Designing a helical binder for a HicB family antitoxin

The chemical problem is to cover a strongly acidic surface that also has exposed nonpolar patches. The site, on the type II toxin-antitoxin system antitoxin HicB from a Trueperaceae bacterium, spans strands, loops and a helix rich in carboxylates. Burying those groups costs them their water, so a binder must balance close packing against polar partnership. All structures and outcomes here are computed, and none rests on a binding measurement.

Target sequence: MTRLKPYKGYTAEAKIDVDAGSLSGRVTGLRDVLHFEGSTVPELTNAFHEAVDDYLEWCAELGEKPERPYSGNVFVRMTPDEHKELALTAELQGTSINALVLAAIARYLDGGRDPNGDQETKVVPHRSHVEPAPTRSGRAAHR

Starting binder sequence: SKEEIIKNFKKRHKEYAKRYEKFLREQLKKHGGTEERFEKRMKRFEERYEKALRQLKKRLAAQ

Structure prediction before any mutation:
């Protein structure tokens, strides 16, 4: 899956469809209803733009506000101590609070606190729970 | 084969068209509107598909 350049605030994912000898794409965050196709990247990009323009025109005709894809922005409230710990950890690791949060989110979503996560809707070939490796290099850092 | 590629392309479009049609029908029902508006949008959607299909056929014919 490859991401196309955003257009009018919408994002889209593209893929190669070997069986159909073409590229296909969809606008993300719109309930999987806007799809488009092309034989080349320029053709696919133009189809993406046309699909978005048509959607916006439809919304205007109905007097409706267009749905927007997920912005990627979320506000999180934490305690002052938690904020301090994140800031110190980021500095020690040479990274940012945002990067640490993204890593934690990725782990949570991939780790599936519940074996019935999104991926569960497909066959789950391997549910044996592996005893976890120690999760990190063991830098006893500090608070 | 070229024929199988085109068959798969059309099959994929059929699935996309079903989802799009359902979406338009739901929007029309919820917010009011005319069957004419729905038909206009479905026609534009099909025109985009027809263009993409022509582009594919042209490439397959070239090699």
């Amino acid at each position: 899956m490859t991401r196309l350049k955003p257009y009018k605030g919408y994002t889209a994912e593209a893929k190669i469809d070997v069986d159909a000898g073409s590229l296909s794409g969809r606008v993300t965050g719109l309930r999987d209803v806007l799809h488009f196709e092309g034989s080349t990247v320029p053709e696919l990009t133009n189809a993406f733009h046309e699909a978005v323009d048509d959607y916006l025109e439809w919304c205007a005709e109905l007097g409706e506000k267009p749905e927007r894809p997920y912005s990627g922005n979320v506000f999180v409230r934490m305690t002052p101590d938690e904020h301090k710990e994140l800031a110190l950890t980021a500095e020690l690791q040479g990274t940012s609070i945002n990067a640490l949060v993204l890593a934690a989110i990725a782990r949570y979503l991939d780790g599936g606190r519940d074996p019935n996560g999104d991926q569960e809707t497909k066959v789950v070939p391997h549910r044996s729970h592996v005893e976890p490796a120690p999760t990190r290099s063991g830098r006893a850092a500090h608070r | 084969s070229k024929e199988e590629i085109i068959k798969n392309f059309k099959k994929r479009h059929k699935e996309y068209a079903k989802r799009y049609e359902k979406f338009l029908r739901e929007q029309l029902k919820k917010h009011g509107g005319t069957e004419e508006r729905f038909e206009k949008r479905m026609k534009r959607f099909e025109e985009r598909y027809e263009k993409a299909l022509r582009q594919l056929k042209k490439r397959l014919a070239a090699q």

The binder is a 63-residue miniprotein that presents two helices. The first runs from the target's Ala20 loop across the strands to Trp58, and the second returns along the acidic helix. Each variant is made from the reference, meaning the best design so far, and compared with it.

1. Changing leucine 56 to phenylalanine in the second helix reduces predicted binding. The leucine only grazes target Ala20, Gly21 and Ser39, whereas the ring rests against Gly21 and Ser22. The added contact does not explain the loss, though a larger side chain may sit awkwardly here.

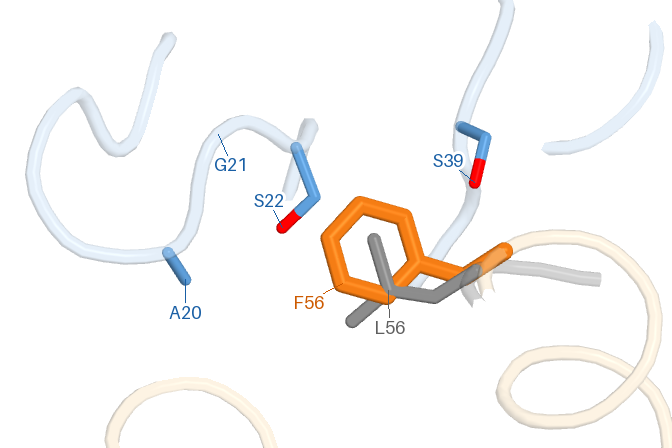
Leucine 56 to phenylalanine near target Gly21 and Ser22, with the old side chain gray, the new one orange and target residues blue. The close-ups each come from a single predicted structure, whose polar contacts are dashed; a bond that most other predictions lack is treated as absent in the text.

2. With arginine 12 to glutamine in the first helix, the modelled interface deteriorates. The arginine forms salt bridges with target Asp17 and Glu37, hydrogen bonds to Ser22 and lies against Ser24. Glutamine, shorter and neutral, merely brushes Ser24. Binder His13 gains a hydrogen bond to Glu37, apparently too little to replace that network.

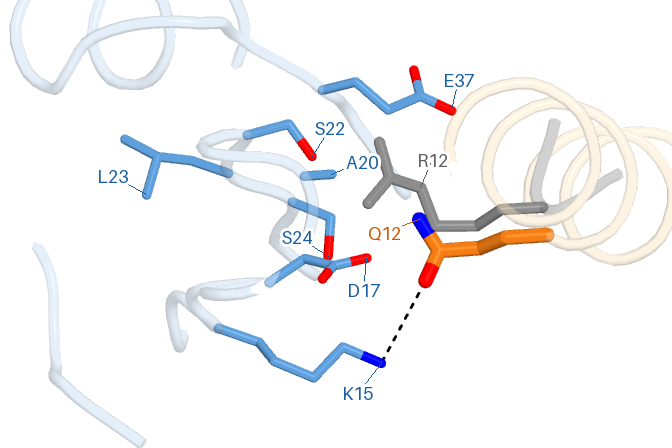
Arginine 12 to glutamine beside target Asp17, Ser22, Ser24 and Glu37.

3. Together, phenylalanine 9 to glutamine, phenylalanine 23 to glutamine and arginine 41 to lysine are predicted to be very harmful. No reliable bound arrangement emerges. In the reference, the rings cover target Ala20, Ser22 and Glu37, and Arg31, Val33 and Tyr55, respectively, while the arginine meets the acidic helix. Losing aromatic surface is a plausible cause, but the effects cannot be separated.

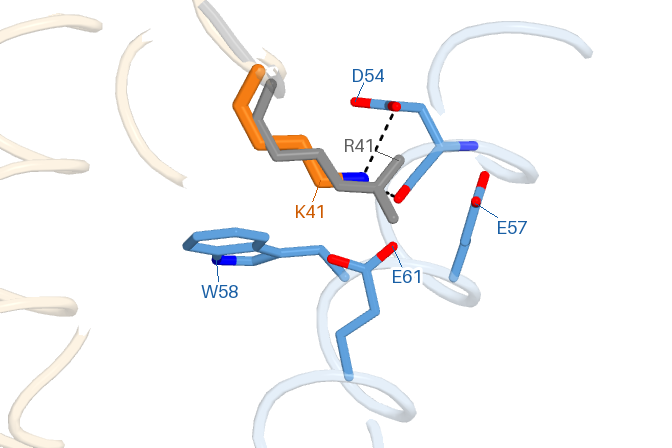
Arginine 41 to lysine near target Asp54, Glu57, Trp58 and Glu61.

4. Combining histidine 31 to arginine, arginine 44 to phenylalanine and arginine 48 to asparagine greatly reduces predicted binding. The histidine originally hydrogen bonds to target Glu64, and the arginines pair with Asp54, with Arg44 also reaching Glu57. The variant's placement is uncertain, so removing charge opposite the acidic helix is only a possible explanation.

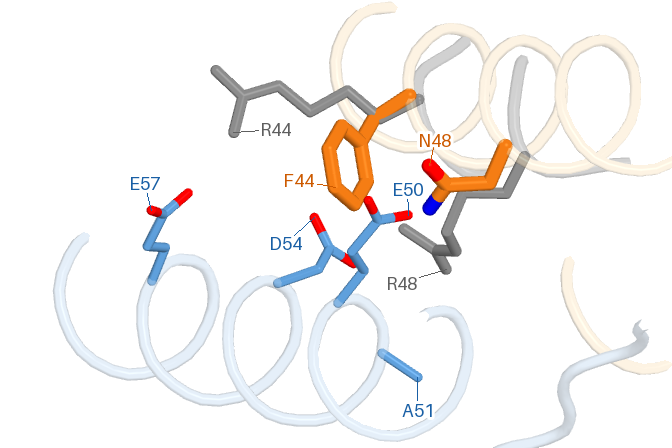
Arginine 44 to phenylalanine and arginine 48 to asparagine near target Glu50, Asp54 and Glu57.

5. Substituting arginine 37 to phenylalanine in the second helix makes the modelled interface deteriorate sharply. A hydrogen bond to the backbone of target Glu61 gives way to packing on Trp58, Glu61 and Leu62. Far away, binder Arg12 loses its hold on target Ser22, Ser24 and Glu37, suggesting that the ring shifts the whole binder.

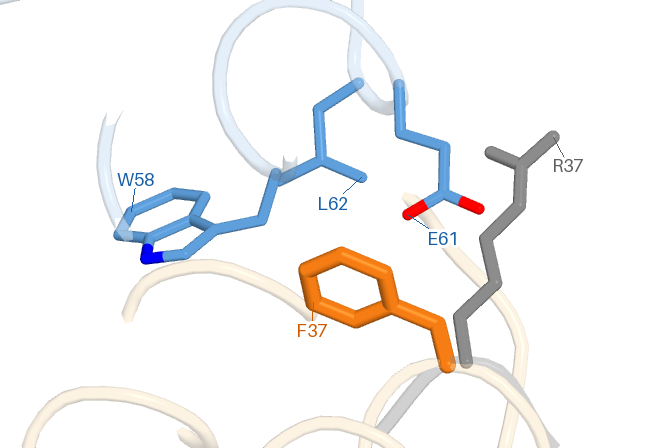
Arginine 37 to phenylalanine beside target Trp58, Glu61 and Leu62.

6. Predicted binding is improved by arginine 41 to phenylalanine, also in the second helix. The arginine's salt bridges to target Asp54, Glu57 and Glu61 disappear, but the ring lies against all three and Trp58. Binder Arg37 now pairs with Glu61 and touches Trp58, although binder Arg12 loses its bridge to Glu37 and Tyr20 its hydrogen bond to Asp54. Shape may matter more than charge at position 41. This variant becomes the reference.

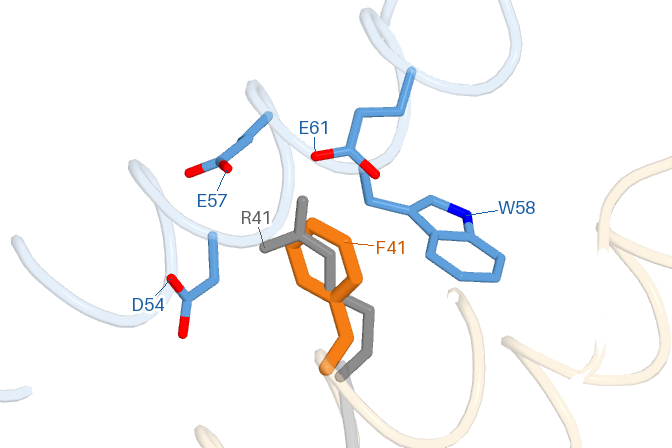
Arginine 41 to phenylalanine among target Asp54, Glu57, Trp58 and Glu61.

7. Leucine 24 to glutamate, in the first helix, is predicted to be very harmful. The leucine sits against target Trp58, and without it no dependable complex is modelled. A carboxylate probably suits neither the indole surface nor its acidic surroundings.

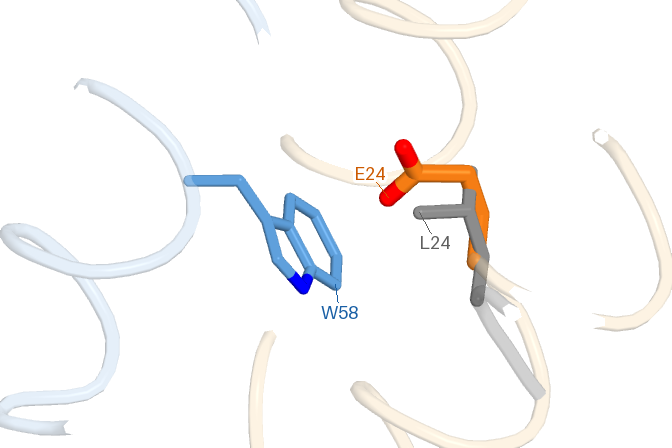
Leucine 24 to glutamate near target Trp58.

8. The substitution glutamate 26 to proline greatly reduces predicted binding. The glutamate has no lasting target contact, yet the variant cannot be placed with confidence. Proline lacks a backbone amide hydrogen and likely distorts the first helix between residues that do touch the target.

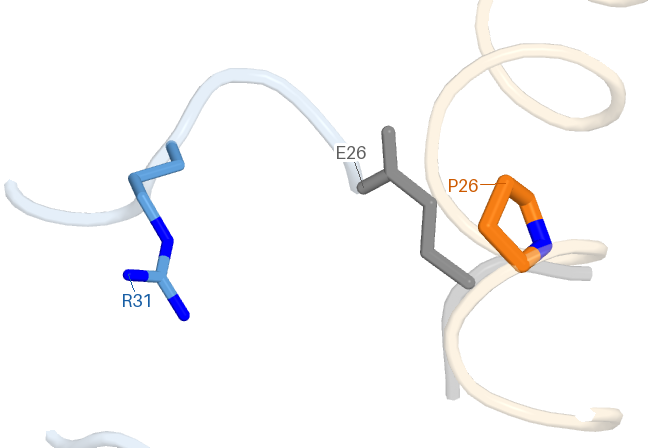
Glutamate 26 to proline near target Arg31.

9. With leucine 24 to threonine, leucine 28 to histidine and arginine 37 to asparagine, the modelled interface deteriorates severely. Threonine and histidine still touch target Trp58, while asparagine replaces the Glu61 salt bridge with hydrogen bonds to Trp58 and Glu61. More polar surroundings for the indole may be costly, but this variant isolates no single cause.

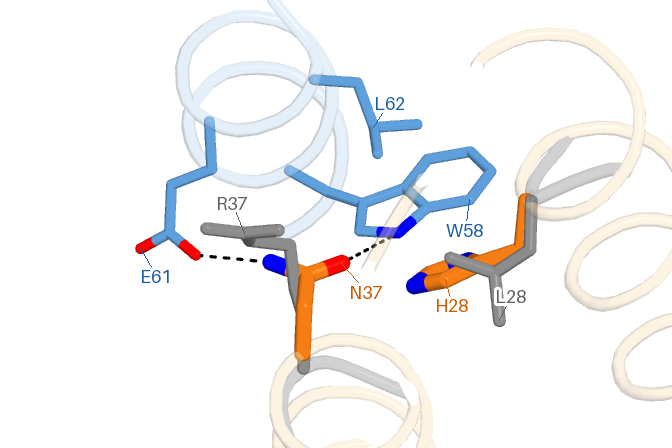
Arginine 37 to asparagine and leucine 28 to histidine near target Trp58, Glu61 and Leu62.

10. Predicted binding is reduced by arginine 12 to tyrosine. The salt bridge to target Asp17 and the hydrogen bond to Ser22 vanish, and the ring finds no steady partner. Binder Asn8 also releases target Asp19 and Ala20. Alongside the glutamine result, this suggests that the position needs a long, positive side chain.

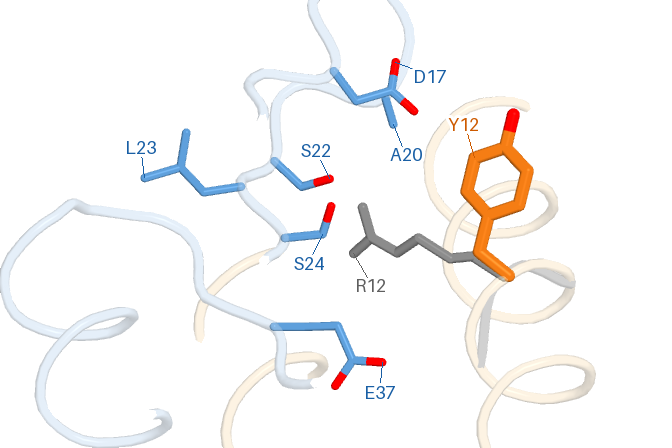
Arginine 12 to tyrosine near target Asp17, Ser22, Ser24 and Glu37.

11. On its own, leucine 28 to histidine is predicted to be very harmful. The leucine's contact with target Trp58 is lost, and histidine makes no consistent replacement. Nonpolar cover here appears important, and this substitution could account for much of the loss in variant 9.

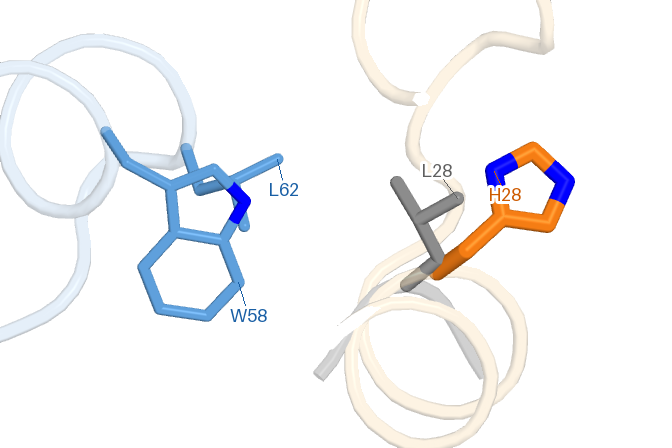
Leucine 28 to histidine near target Trp58 and Leu62.

12. Changing tyrosine 16 to glutamate in the first helix reduces predicted binding. Tyrosine lies across target Ser24, His35 and Glu37 and hydrogen bonds to Ser24. Glutamate keeps only His35 and gains a salt bridge to target Arg26. Binder Arg19 ends up near that same positive residue and loses its bridge to target Asp32. The new ion pair seems a poor trade for broad coverage.

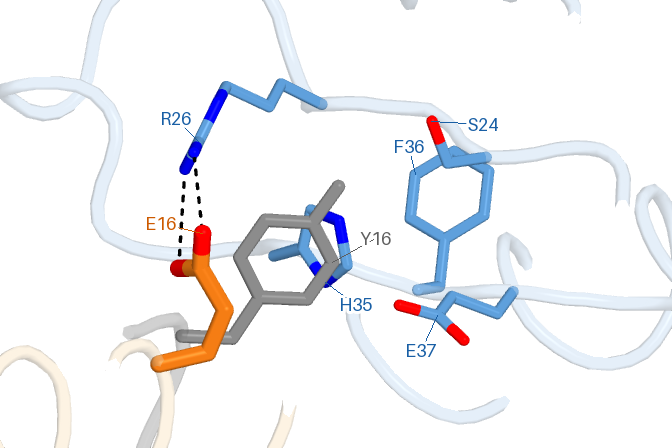
Tyrosine 16 to glutamate near target Ser24, Arg26, His35 and Glu37.

13. For phenylalanine 9 to tryptophan, tyrosine 16 to methionine and glutamine 27 to phenylalanine together, predicted binding is greatly reduced. Tryptophan gains a hydrogen bond to target Ser22 but leaves Ala20, methionine retains only His35, and phenylalanine adds Leu62 to the existing Trp58 contact. Binder Asn8 detaches from the Ala20 loop. Losses at that end may outweigh gains at the other, though each substitution's share is unknown.

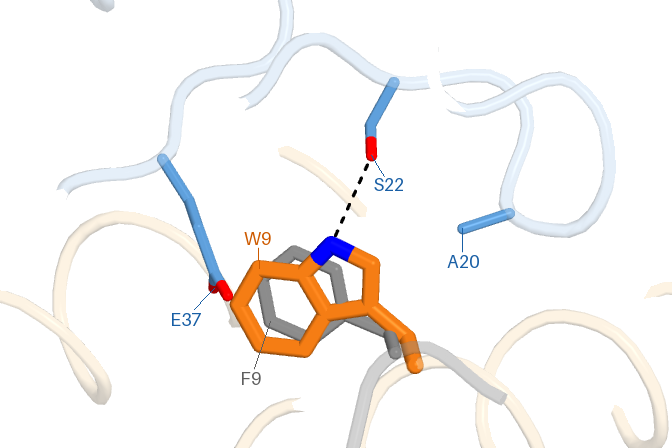
Phenylalanine 9 to tryptophan near target Ala20, Ser22 and Glu37.

14. The second-helix combination of phenylalanine 38 to valine, arginine 44 to asparagine and tyrosine 49 to asparagine is predicted to be harmful. Position 44 still touches target Asp54 but loses its salt bridges to Asp54 and Glu57. The two aromatics scarcely reach the target and may instead support the binder's fold. Lost charge or lost support could each contribute.

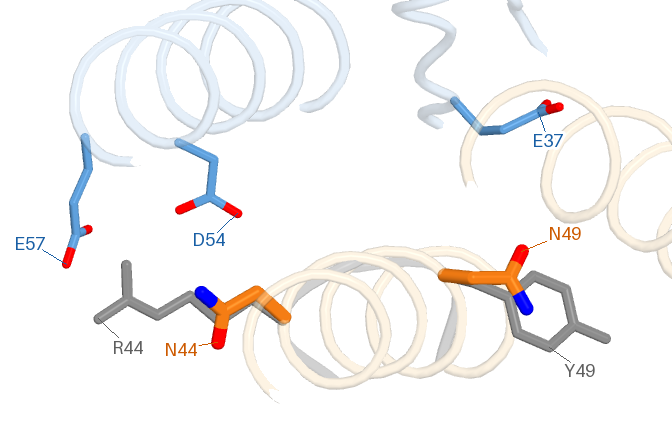
Arginine 44 to asparagine and tyrosine 49 to asparagine near target Glu37, Asp54 and Glu57.

15. The modelled interface deteriorates with phenylalanine 45 to glutamine in the second helix. Only a glancing contact with target His35 is lost locally, but binder Asn8 also lets go of target Asp19 and Ala20. The ring may help hold the binder's helices in register.

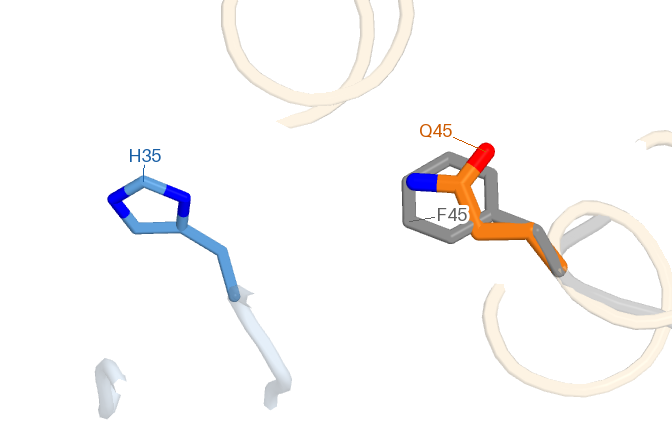
Phenylalanine 45 to glutamine near target His35.

16. Phenylalanine 41 to histidine improves predicted binding. The imidazole keeps the packing on target Asp54, Glu57 and Trp58 and adds hydrogen bonds to Asp54 and Glu61. Binder Arg12 regains its bridge to Glu37, and Tyr20 its hydrogen bond to Asp54. A polar ring plausibly combines a flat shape with partners for the carboxylates. This variant is the new reference.

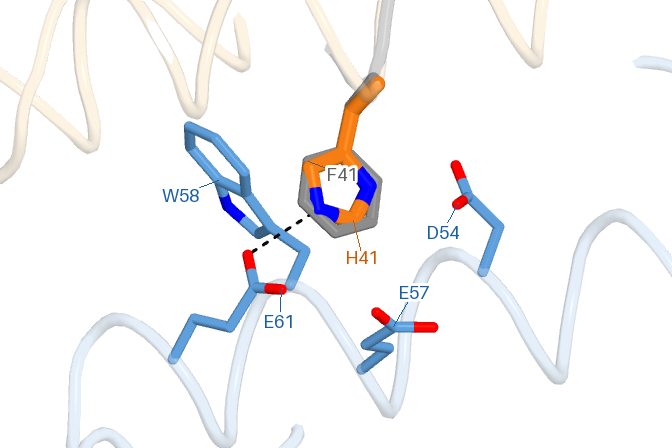
Phenylalanine 41 to histidine among target Asp54, Glu57, Trp58 and Glu61.

17. With isoleucine 5 to phenylalanine, tyrosine 16 to tryptophan and lysine 51 to arginine, the modelled interface improves. In the first helix, phenylalanine extends a contact with target Ala20 to Asp19 and Gly21. Tryptophan adds Ser24 and Phe36 to its His35 and Glu37 contacts and hydrogen bonds to His35. Arginine preserves the Glu50 salt bridge, while binder Arg48 loses its bridge to Asp54. Wider aromatic coverage may explain the gain, but no one substitution can be credited. All three enter the reference.

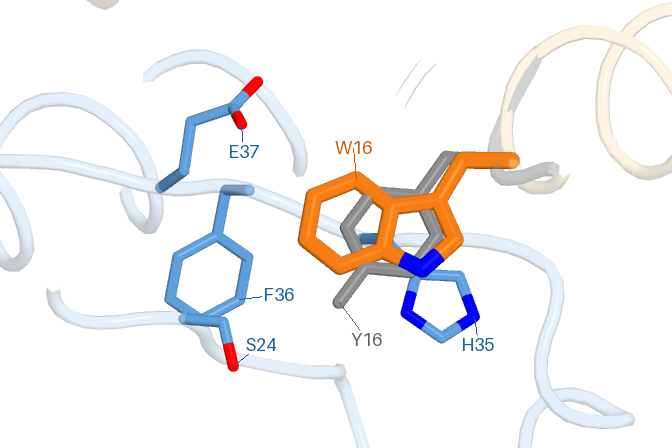
Tyrosine 16 to tryptophan over target Ser24, His35, Phe36 and Glu37.

18. Predicted binding is reduced by leucine 28 to asparagine. The amide still touches target Trp58, but binder Arg12 loses its links to Ser22 and Glu37. As with histidine, a polar group seems an inferior neighbour for the indole, even when contact survives.

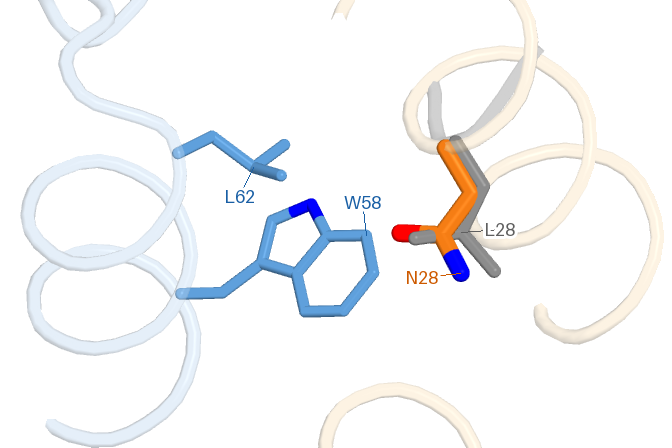
Leucine 28 to asparagine near target Trp58 and Leu62.

The best design is variant 17, which carries Phe5, Trp16, His41 and Arg51. Its predicted binding is greatly improved over the start, and its interface is modelled with confidence.

Final binder sequence: SKEEFIKNFKKRHKEWAKRYEKFLREQLKKHGGTEERFEKHMKRFEERYERALRQLKKRLAAQ

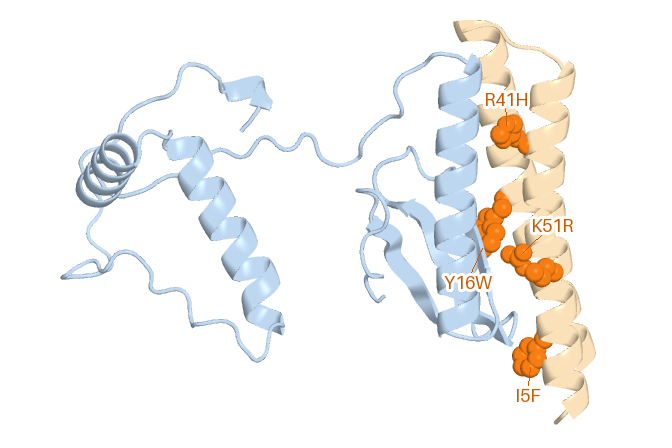
The final complex, with the target pale blue, the binder pale orange and side chains that differ from the start as orange spheres.

Against this target, the predictions favor broad aromatic cover of the strands and the Ala20 loop, supplied by binder Phe5, Phe9 and Trp16, although these are supported only as part of combined changes. Binder Arg12 provides the reach and charge for target Asp17, Ser22 and Glu37. Around target Trp58, they favor nonpolar leucines at binder positions 24 and 28, with Phe23 covering Val33 and Tyr55 nearby.

On the acidic helix, the predictions favor a ring at binder position 41, with hydrogen-bonding histidine the best tried. Arginine is preferred to phenylalanine at 37, and the salt bridges from binder positions 40, 44 and 51 remain, their individual worth untested. They disfavor acidic residues at binder positions 16 and 24, polar ones at 28 and 45, phenylalanine at 56 and proline within the first helix.